Recognition of a bacterial 3-dehydroquinate dehydratase by a nanobody

The site on this bacterial 3-dehydroquinate dehydratase posed a problem of mixed chemistry. Aromatic and aliphatic side chains offered surface to bury, but the same helices and loops carried arginines and glutamates, whose charges are costly to remove from water without a partner. Every structure and every verdict on binding here came from computation rather than experiment.

The target sequence was: MKLLIINGPNLNMLGKREVDLYGELTYDELCQKISDFAKQHNVEVDFYQSNVEGEIINKIHSAEGIYDGIIINPGAYTHYSIAIYDALRSIQIPAIEVHLTNIYSREEFRRKSVIAPACVGQISGFGYYSYILAIFYFTKGEEV

The starting nanobody sequence was: EVQLVESGGGLVQAGGSLRLSCVASGITFGTNEVAWYRQPPGNERDWVATIVIDHPFYADSVKGRFTVSRDNAKNTLYLQMNSLEPEDTATYYCWDELYRIWGQGTLVTVSS

In silico complex, binder last:
């Protein structure tokens, strides 16, 4: 099984801000923890991060025929990118939307995901475990 | 070293207009999520408006009256406030979500 993990705008800055030194993983540490879990479960994962909407769209399109599933944290595009929503709907690969924080506990505009209707589900608010739970779903959803 | 400095507050009559500015130093706003909050006298700080990349979001209480924008050449966030009401009286704060920093605030007083 091969999964594509897409991280949207500003996620490359995780753990690099002074206020984030206490307990927040860097982007590289996040990817390492996800990769370690995937290896333990015989899952191949590729990581892609971009701040550019069109690059994310192109990566989604290129996934068909290569990957069995997508795990996507769209960052700010979650709340308004119809273009990423359309890209996910244009391919036959299932996607799970993930977020590090609980988007429902923040400002009112964050409580809407335009991406969610193109995904099989959402996992929000569990830090890096949001990605781990998404991988677990892809490995176990057909066996029980 | 990273600072946000608000300006443009003052006294204005109800129905009037005011433009707030927030200048960043030590960072570039770029595509960052940046926002305006306000703290009315004796109350908690409330979200007003956010711009991320090029997309604005507004609290329901200010929709149609306020416009958030940024000018990356000047590294400045703006809040254009029209049709001001006494309930808009507050200290207005600039916020950068990426760096999680506040400005010092600028006072807006709307008289009836």
């Amino acid at each position: 099984m091969k999964l594509l993990i897409i991280n949207g705008p500003n996620l490359n800055m995780l753990g690099k801000r002074e206020v984030d030194l206490y307990g927040e993983l860097t982007y590289d540490e996040l990817c390492q923890k996800i990769s370690d879990f995937a290896k333990q479960h015989n899952v191949e994962v590729d990581f892609y991060q971009s701040n550019v909407e069109g690059e994310i769209i192109n990566k989604i399109h290129s996934a068909e025929g290569i990957y069995d599933g997508i795990i996507i944290n769209p960052g700010a595009y979650t709340h308004y990118s119809i273009a990423i929503y359309d890209a996910l709907r244009s391919i036959q690969i299932p996607a799970i939307e993930v977020h590090l924080t609980n988007i429902y506990s923040r400002e009112e505009f964050r409580r809407k995901s335009v991406i969610a209707p193109a995904c099989v589900g959402q996992i929000s608010g569990f830090g890096y475990y949001s990605y781990i739970l998404a991988i677990f779903y892809f490995t176990k959803g057909e066996e029980v | 070293e990273v600072q946000l400095v608000e300006s443009g507050g003052g006294l204005v009559q109800a129905g009037g207009s005011l433009r707030l500015s927030c200048v960043a130093s030590g960072i570039t706003f770029g595509t960052n999520e940046v926002a305006w909050y306000r703290q009315p006298p004796g109350n908690e700080r409330d979200w007003v408006a956010t711009i991320v990349i090029d997309h604005p979001f507004y609290a329901d209480s200010v929709k149609g009256r306020f416009t958030v924008s940024r000018d990356n050449a000047k590294n400045t966030l703006y809040l254009q406030m029209n049709s001001l009401e006494p309930e808009d009286t507050a200290t207005y704060y600039c916020w950068d979500e990426l760096y999680r920093i506040w400005g010092q605030g600028t006072l807006v007083t709307v008289s009836s």

Residues are numbered sequentially along each chain, not by an antibody scheme. Each step was compared with the parent sequence, meaning the best design up to that point.

The first step examined I53V, in the binder's CDR2, and the predicted result was weaker binding. Ile53 had rested against the target's Pro9 and Tyr77. Valine, one carbon shorter, lost Pro9 and only grazed Tyr77 and Tyr80, although the binder's Val52 gained contact with Tyr80. The shortened reach probably left nonpolar surface uncovered in this setting, and the starting sequence was kept.

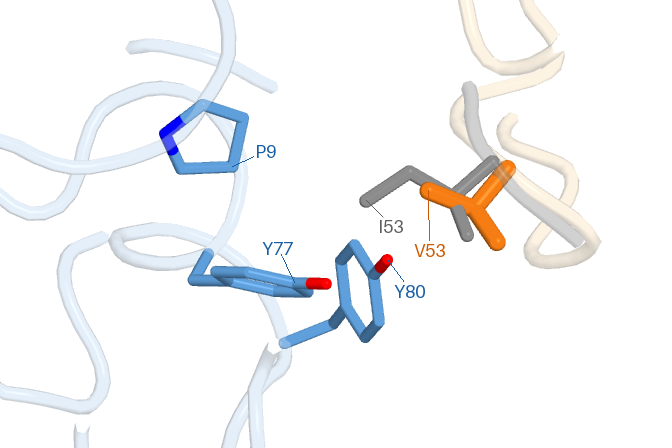
I53V beside target Pro9, Tyr77 and Tyr80, with the old side chain in gray, the new one in orange and target residues in blue. Only one of the repeated predictions is pictured each time, with dashes for its possible hydrogen bonds; the text counts only contacts that most of the models share.

For V52A, also in CDR2, the computed outcome was tighter binding. Val52 had lain against the target's Ala76, whereas Ala52 formed a backbone hydrogen bond to the target's Tyr80. The binder's Ile53 took over the Ala76 contact and its Asp54 also hydrogen-bonded to Tyr80, while its Glu97 came near the like-charged target Glu107. Removing the branch plausibly let the loop settle into a better hydrogen-bonding position. This variant became the parent sequence.

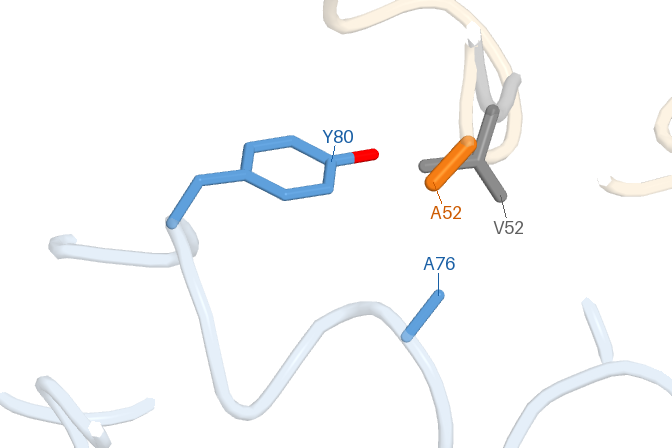
V52A with target Ala76 and Tyr80.

Incorporating F57L, further along CDR2, was predicted to reduce affinity greatly. Phe57 had spanned the target's His79, Tyr80 and Phe109, but leucine reached only Phe109. The binder's Ile53 also left Ala76, and Asp54 lost its hydrogen bond to Tyr80. Hydrophobicity alone was apparently no replacement for a flat ring among these aromatic neighbors.

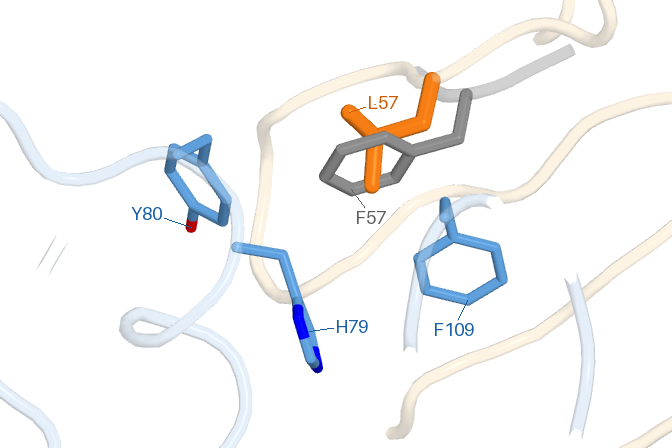
F57L with target His79, Tyr80 and Phe109.

With Ala52 now present, the I53V variant was expected to bind about as tightly as the parent sequence. Valine gave up the target's Ala76 but this time held Pro9 and Tyr77. The cost of this substitution thus depended on its neighbor, perhaps because the loop sat differently with Ala52. It was not adopted at this step.

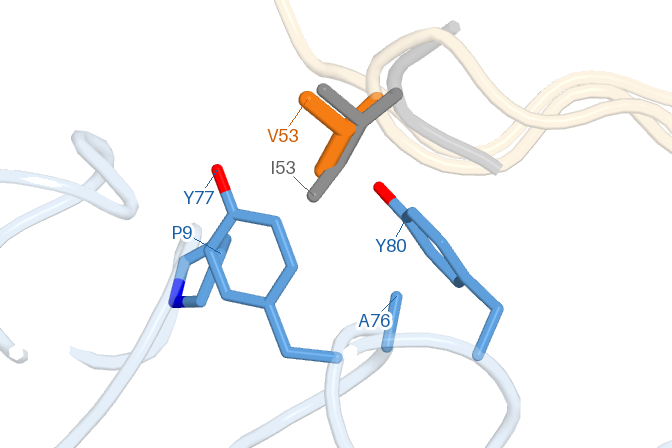
I53V with target Pro9, Ala76, Tyr77 and Tyr80.

F57K was predicted to weaken binding severely. The variant could not be placed reliably on the target, so its contacts were unknown. Exchanging the ring that lay against the target's His79, Tyr80 and Phe109 for a flexible, charged chain would be expected to sacrifice packing and make burial more costly.

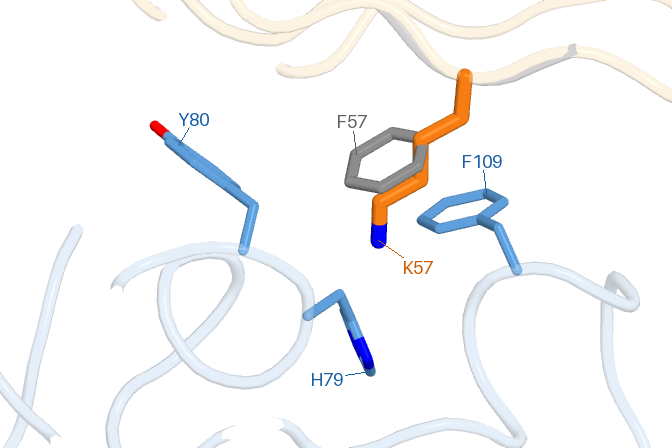
F57K, laid onto the parent's pose, with target His79, Tyr80 and Phe109.

The next step examined E33D, in CDR1, and the prediction was essentially unchanged binding. The shorter aspartate kept the salt bridge to the target's Arg110 and no longer crowded the negative Glu107. The binder's Leu98 gained contact with Asn10, but its Glu97 lost a salt bridge to Arg110. These changes may have canceled, and the parent sequence stood.

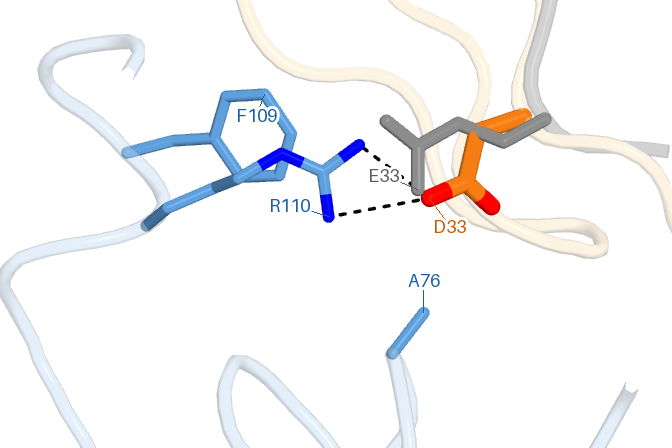
E33D with target Ala76, Phe109 and Arg110.

For N32K+F57V+E97D, the computed outcome was much weaker binding, and no dependable arrangement of the complex emerged. In the parent, Asn32 of CDR1 had only brushed the target's Asn10, while Glu97 of CDR3 had formed salt bridges with Arg106 and Arg110. Loss of the Phe57 ring was a reasonable suspect, but the added positive charge and shortened acid could also have contributed.

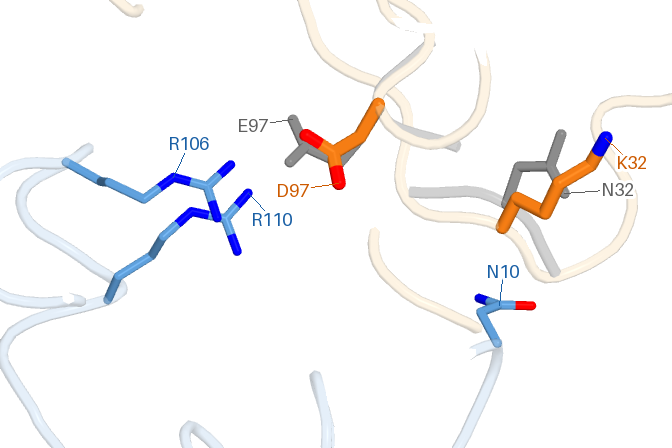
N32K and E97D, laid onto the parent's pose, with target Asn10, Arg106 and Arg110.

Incorporating F57M was predicted to lower affinity sharply. Like leucine, methionine retained the target's Phe109 and let go of His79 and Tyr80. The binder again lost the Ile53 contact with Ala76 and the Asp54 hydrogen bond to Tyr80. The repetition suggested that Phe57 helped hold the rest of CDR2 in place, which a flexible nonpolar chain did not.

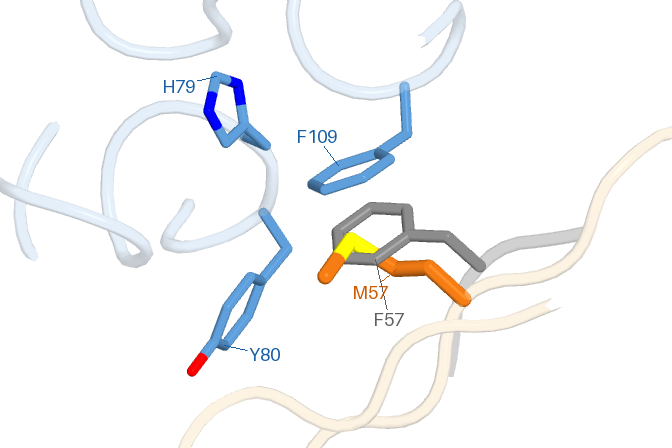
F57M with target His79, Tyr80 and Phe109.

The D54S+F57Y+Y99I variant was expected to bind far more weakly than the parent sequence. Ser54 lacked aspartate's hydrogen bond to the target's Tyr80, and Tyr57, although aromatic, kept only Phe109. In CDR3, Ile99 skimmed the target's Arg17 just as Tyr99 had. New contacts from the binder's Ile53 to Tyr80 and Leu98 to Asn10 did not compensate. The damage seemed to center on CDR2, but could not be assigned to one substitution.

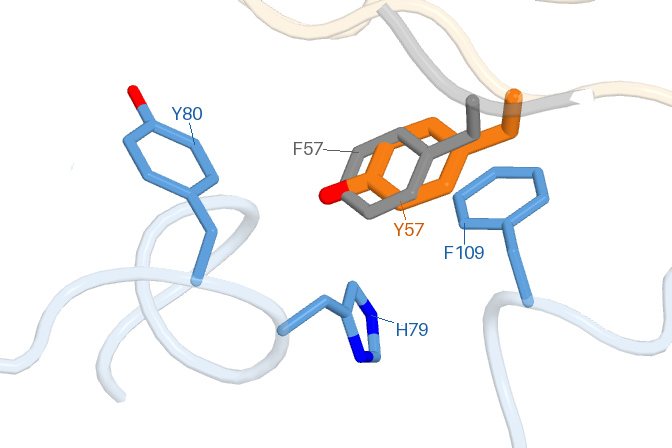
F57Y with target His79, Tyr80 and Phe109.

I53L+F57V+Y99F was predicted to impair binding heavily. The model gave no trustworthy placement, so there were no new contacts to interpret. The combination reshaped the side chain that had covered the target's Pro9, Ala76 and Tyr77, removed the Phe57 ring, and took a hydroxyl from the peripheral Tyr99. Their separate effects remained unresolved.

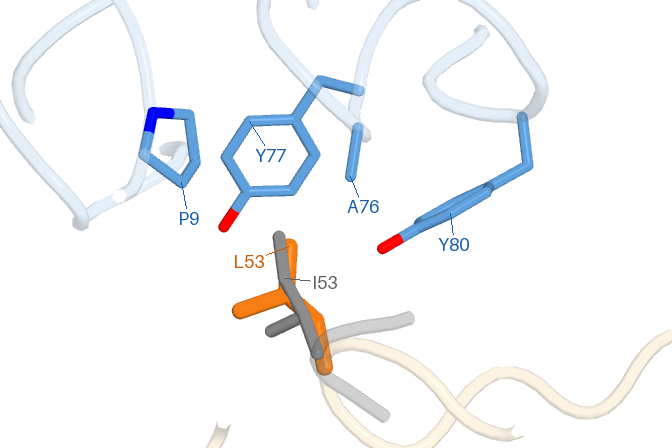
I53L, laid out with target Pro9, Ala76, Tyr77 and Tyr80.

Another step examined I53Y, for which the prediction was reduced binding. Isoleucine had fitted against the target's Pro9, Ala76 and Tyr77, whereas tyrosine made only glancing contact with Asn51, Tyr77 and Tyr80. The binder's Glu33 picked up Ala76, without rescuing the design. A large polar ring seemed less suited to this patch than a compact aliphatic group.

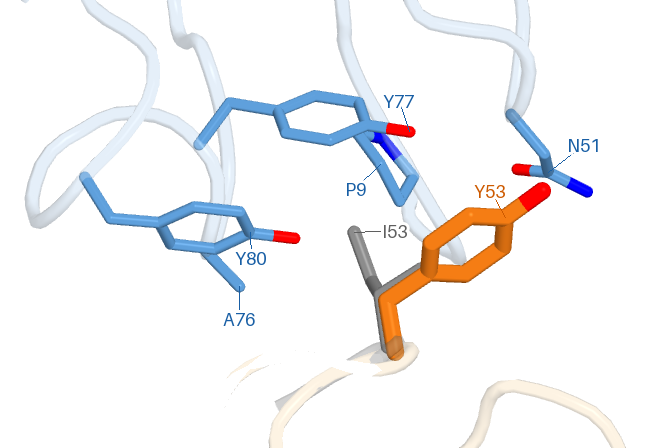
I53Y with target Pro9, Asn51, Ala76, Tyr77 and Tyr80.

For T50V+D54R+L98V, the computed outcome was weaker binding. Val50 in CDR2 met the target's Phe109 as threonine had, and Val98 in CDR3 kept Met13 while adding Asn10. The binder's Glu97 also lost its unfavorable proximity to Glu107. Arg54, however, made scant contact with Tyr80, where aspartate had formed a hydrogen bond. That was the most visible loss, though D54R was not tested alone.

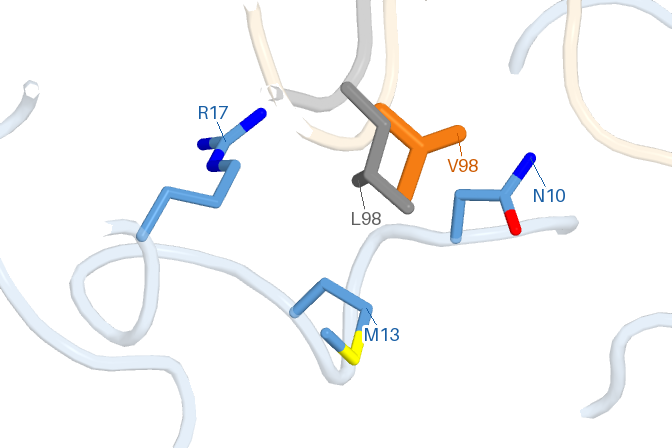
L98V with target Asn10, Met13 and Arg17.

Incorporating E33V+L98A+Y99D was predicted to cut affinity substantially. Val33, having no charge, forfeited the salt bridge to the target's Arg110, and Ala98 no longer reached Met13. Asp99 stayed at the fringe of the target's Arg17 and formed no ion pair with it. Losing both a charge pair and a nonpolar contact probably accounted for the decline, in unknown proportions.

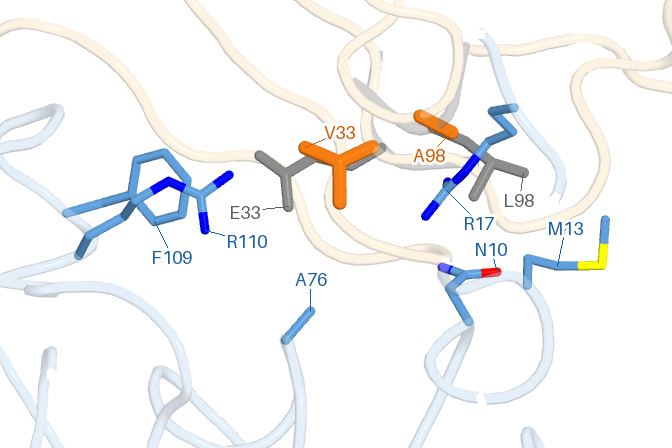
E33V and L98A with target Asn10, Met13, Arg17, Ala76, Phe109 and Arg110.

The T31I+E33D+I53V variant was expected to bind more tightly than the parent sequence. In CDR1, Thr31 had scarcely met the target's Asn10, but Ile31 lay against Asn10 and Asn51 and made a backbone hydrogen bond to Asn10. Asp33 kept the Arg110 salt bridge, which Glu97 again lost, and Val53 held Pro9 and Tyr77 while releasing Ala76. Since E33D and I53V had each been neutral in this parent, T31I was the likeliest source of the gain, although it was never isolated and the substitutions may have cooperated. All three were carried forward.

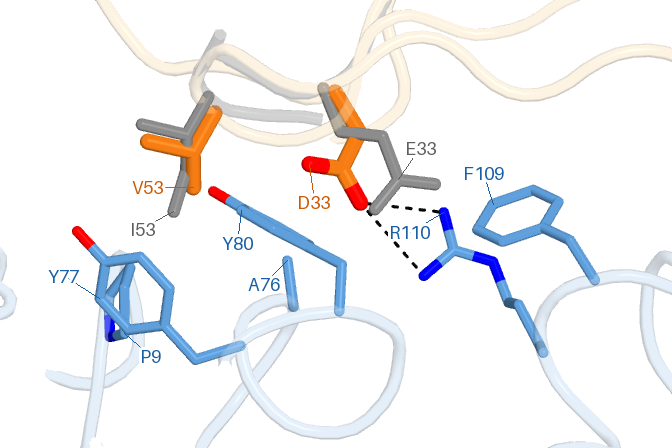
E33D and I53V with target Pro9, Ala76, Tyr77, Tyr80, Phe109 and Arg110.

T50F was predicted to have little effect on binding. Phenylalanine kept threonine's contact with the target's Phe109 and extended to Glu107. The extra bulk was accommodated, but a nonpolar ring offers little to a carboxylate, which may explain why more contact brought no benefit. Thr50 was retained.

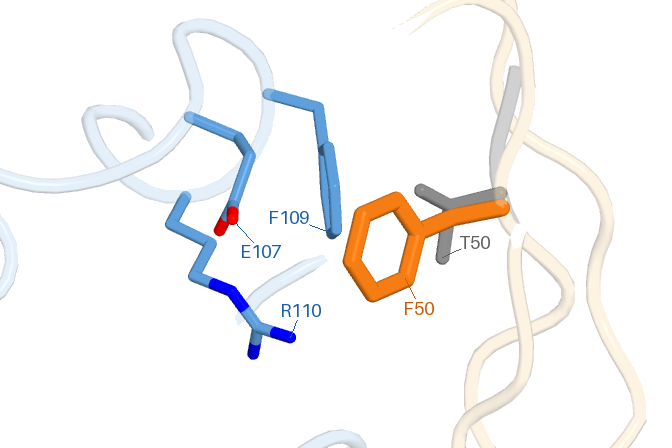
T50F with target Glu107, Phe109 and Arg110.

The following step examined F57V alone, and the predicted result was weaker binding. Valine touched the target's Phe109 but fell short of His79 and Tyr80. The binder's Ala52 gained contact with Phe109, while the hydrogen bonds from framework Tyr37 to Glu107 and from Asp54 to Tyr80 disappeared. Once more, removing the ring appeared to disturb interactions beyond its own.

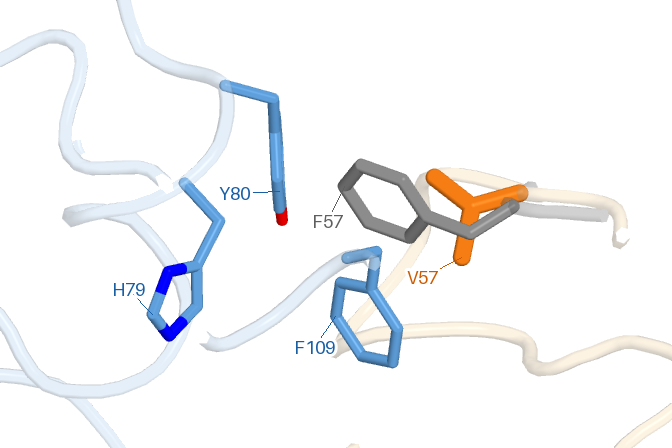
F57V with target His79, Tyr80 and Phe109.

For F57W, the computed outcome was a loss of affinity. Tryptophan preserved the contacts with the target's His79, Tyr80 and Phe109. The binder's Ala52, however, gained contact with Phe109 and lost its backbone hydrogen bond to Tyr80. The larger indole may have displaced the loop, implying that ring size mattered as well as aromatic character. Phe57 stayed.

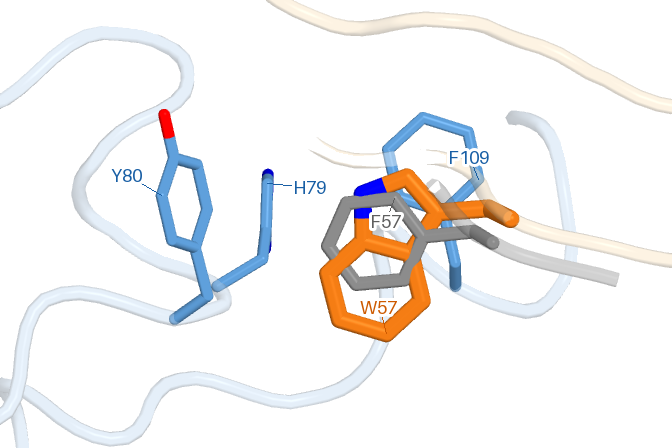
F57W with target His79, Tyr80 and Phe109.

The best design overall combined V52A with T31I+E33D+I53V. Its interface was modeled with confidence, and it was predicted to bind far better than the starting nanobody.

Its sequence was: EVQLVESGGGLVQAGGSLRLSCVASGITFGINDVAWYRQPPGNERDWVATIAVDHPFYADSVKGRFTVSRDNAKNTLYLQMNSLEPEDTATYYCWDELYRIWGQGTLVTVSS

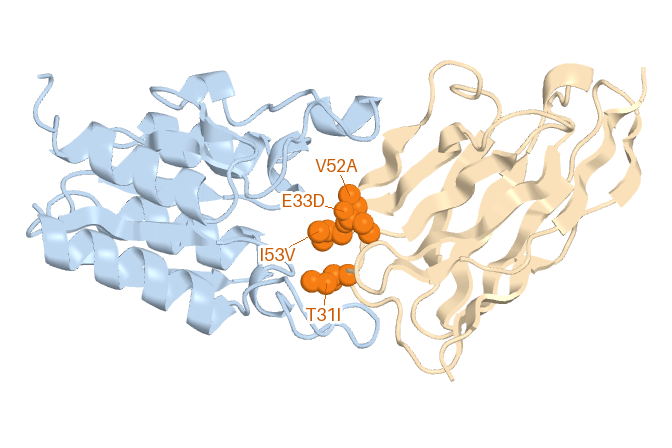
The whole final complex, with the target in pale blue, the binder in pale orange and side chains that differ from the start as orange spheres.

The predictions favored, above all, phenylalanine at binder position 57, against the target's His79, Tyr80 and Phe109. Aliphatic, charged and larger aromatic replacements all fared worse, as did a combination containing tyrosine. Around it they favored a small residue at 52 and aspartate at 54, both hydrogen-bonded to Tyr80. Position 53, facing Pro9 and Tyr77, suited isoleucine, or valine once Ala52 was present, but not tyrosine.

Elsewhere, the favored design had isoleucine at 31 against the target's Asn10 and Asn51, an acid at 33 paired with Arg110, Glu97 paired with Arg106, and Leu98 against Met13 and Arg17. Framework Tyr37 and Trp47 met the target around Glu107 and Phe109, but were never varied. Added bulk at 50 brought no predicted gain. The changes to avoid were those that replaced Phe57 or cost the hydrogen bonds to Tyr80 and, on the weaker evidence of a combination, those that stripped the charge from 33 and the nonpolar reach from 98.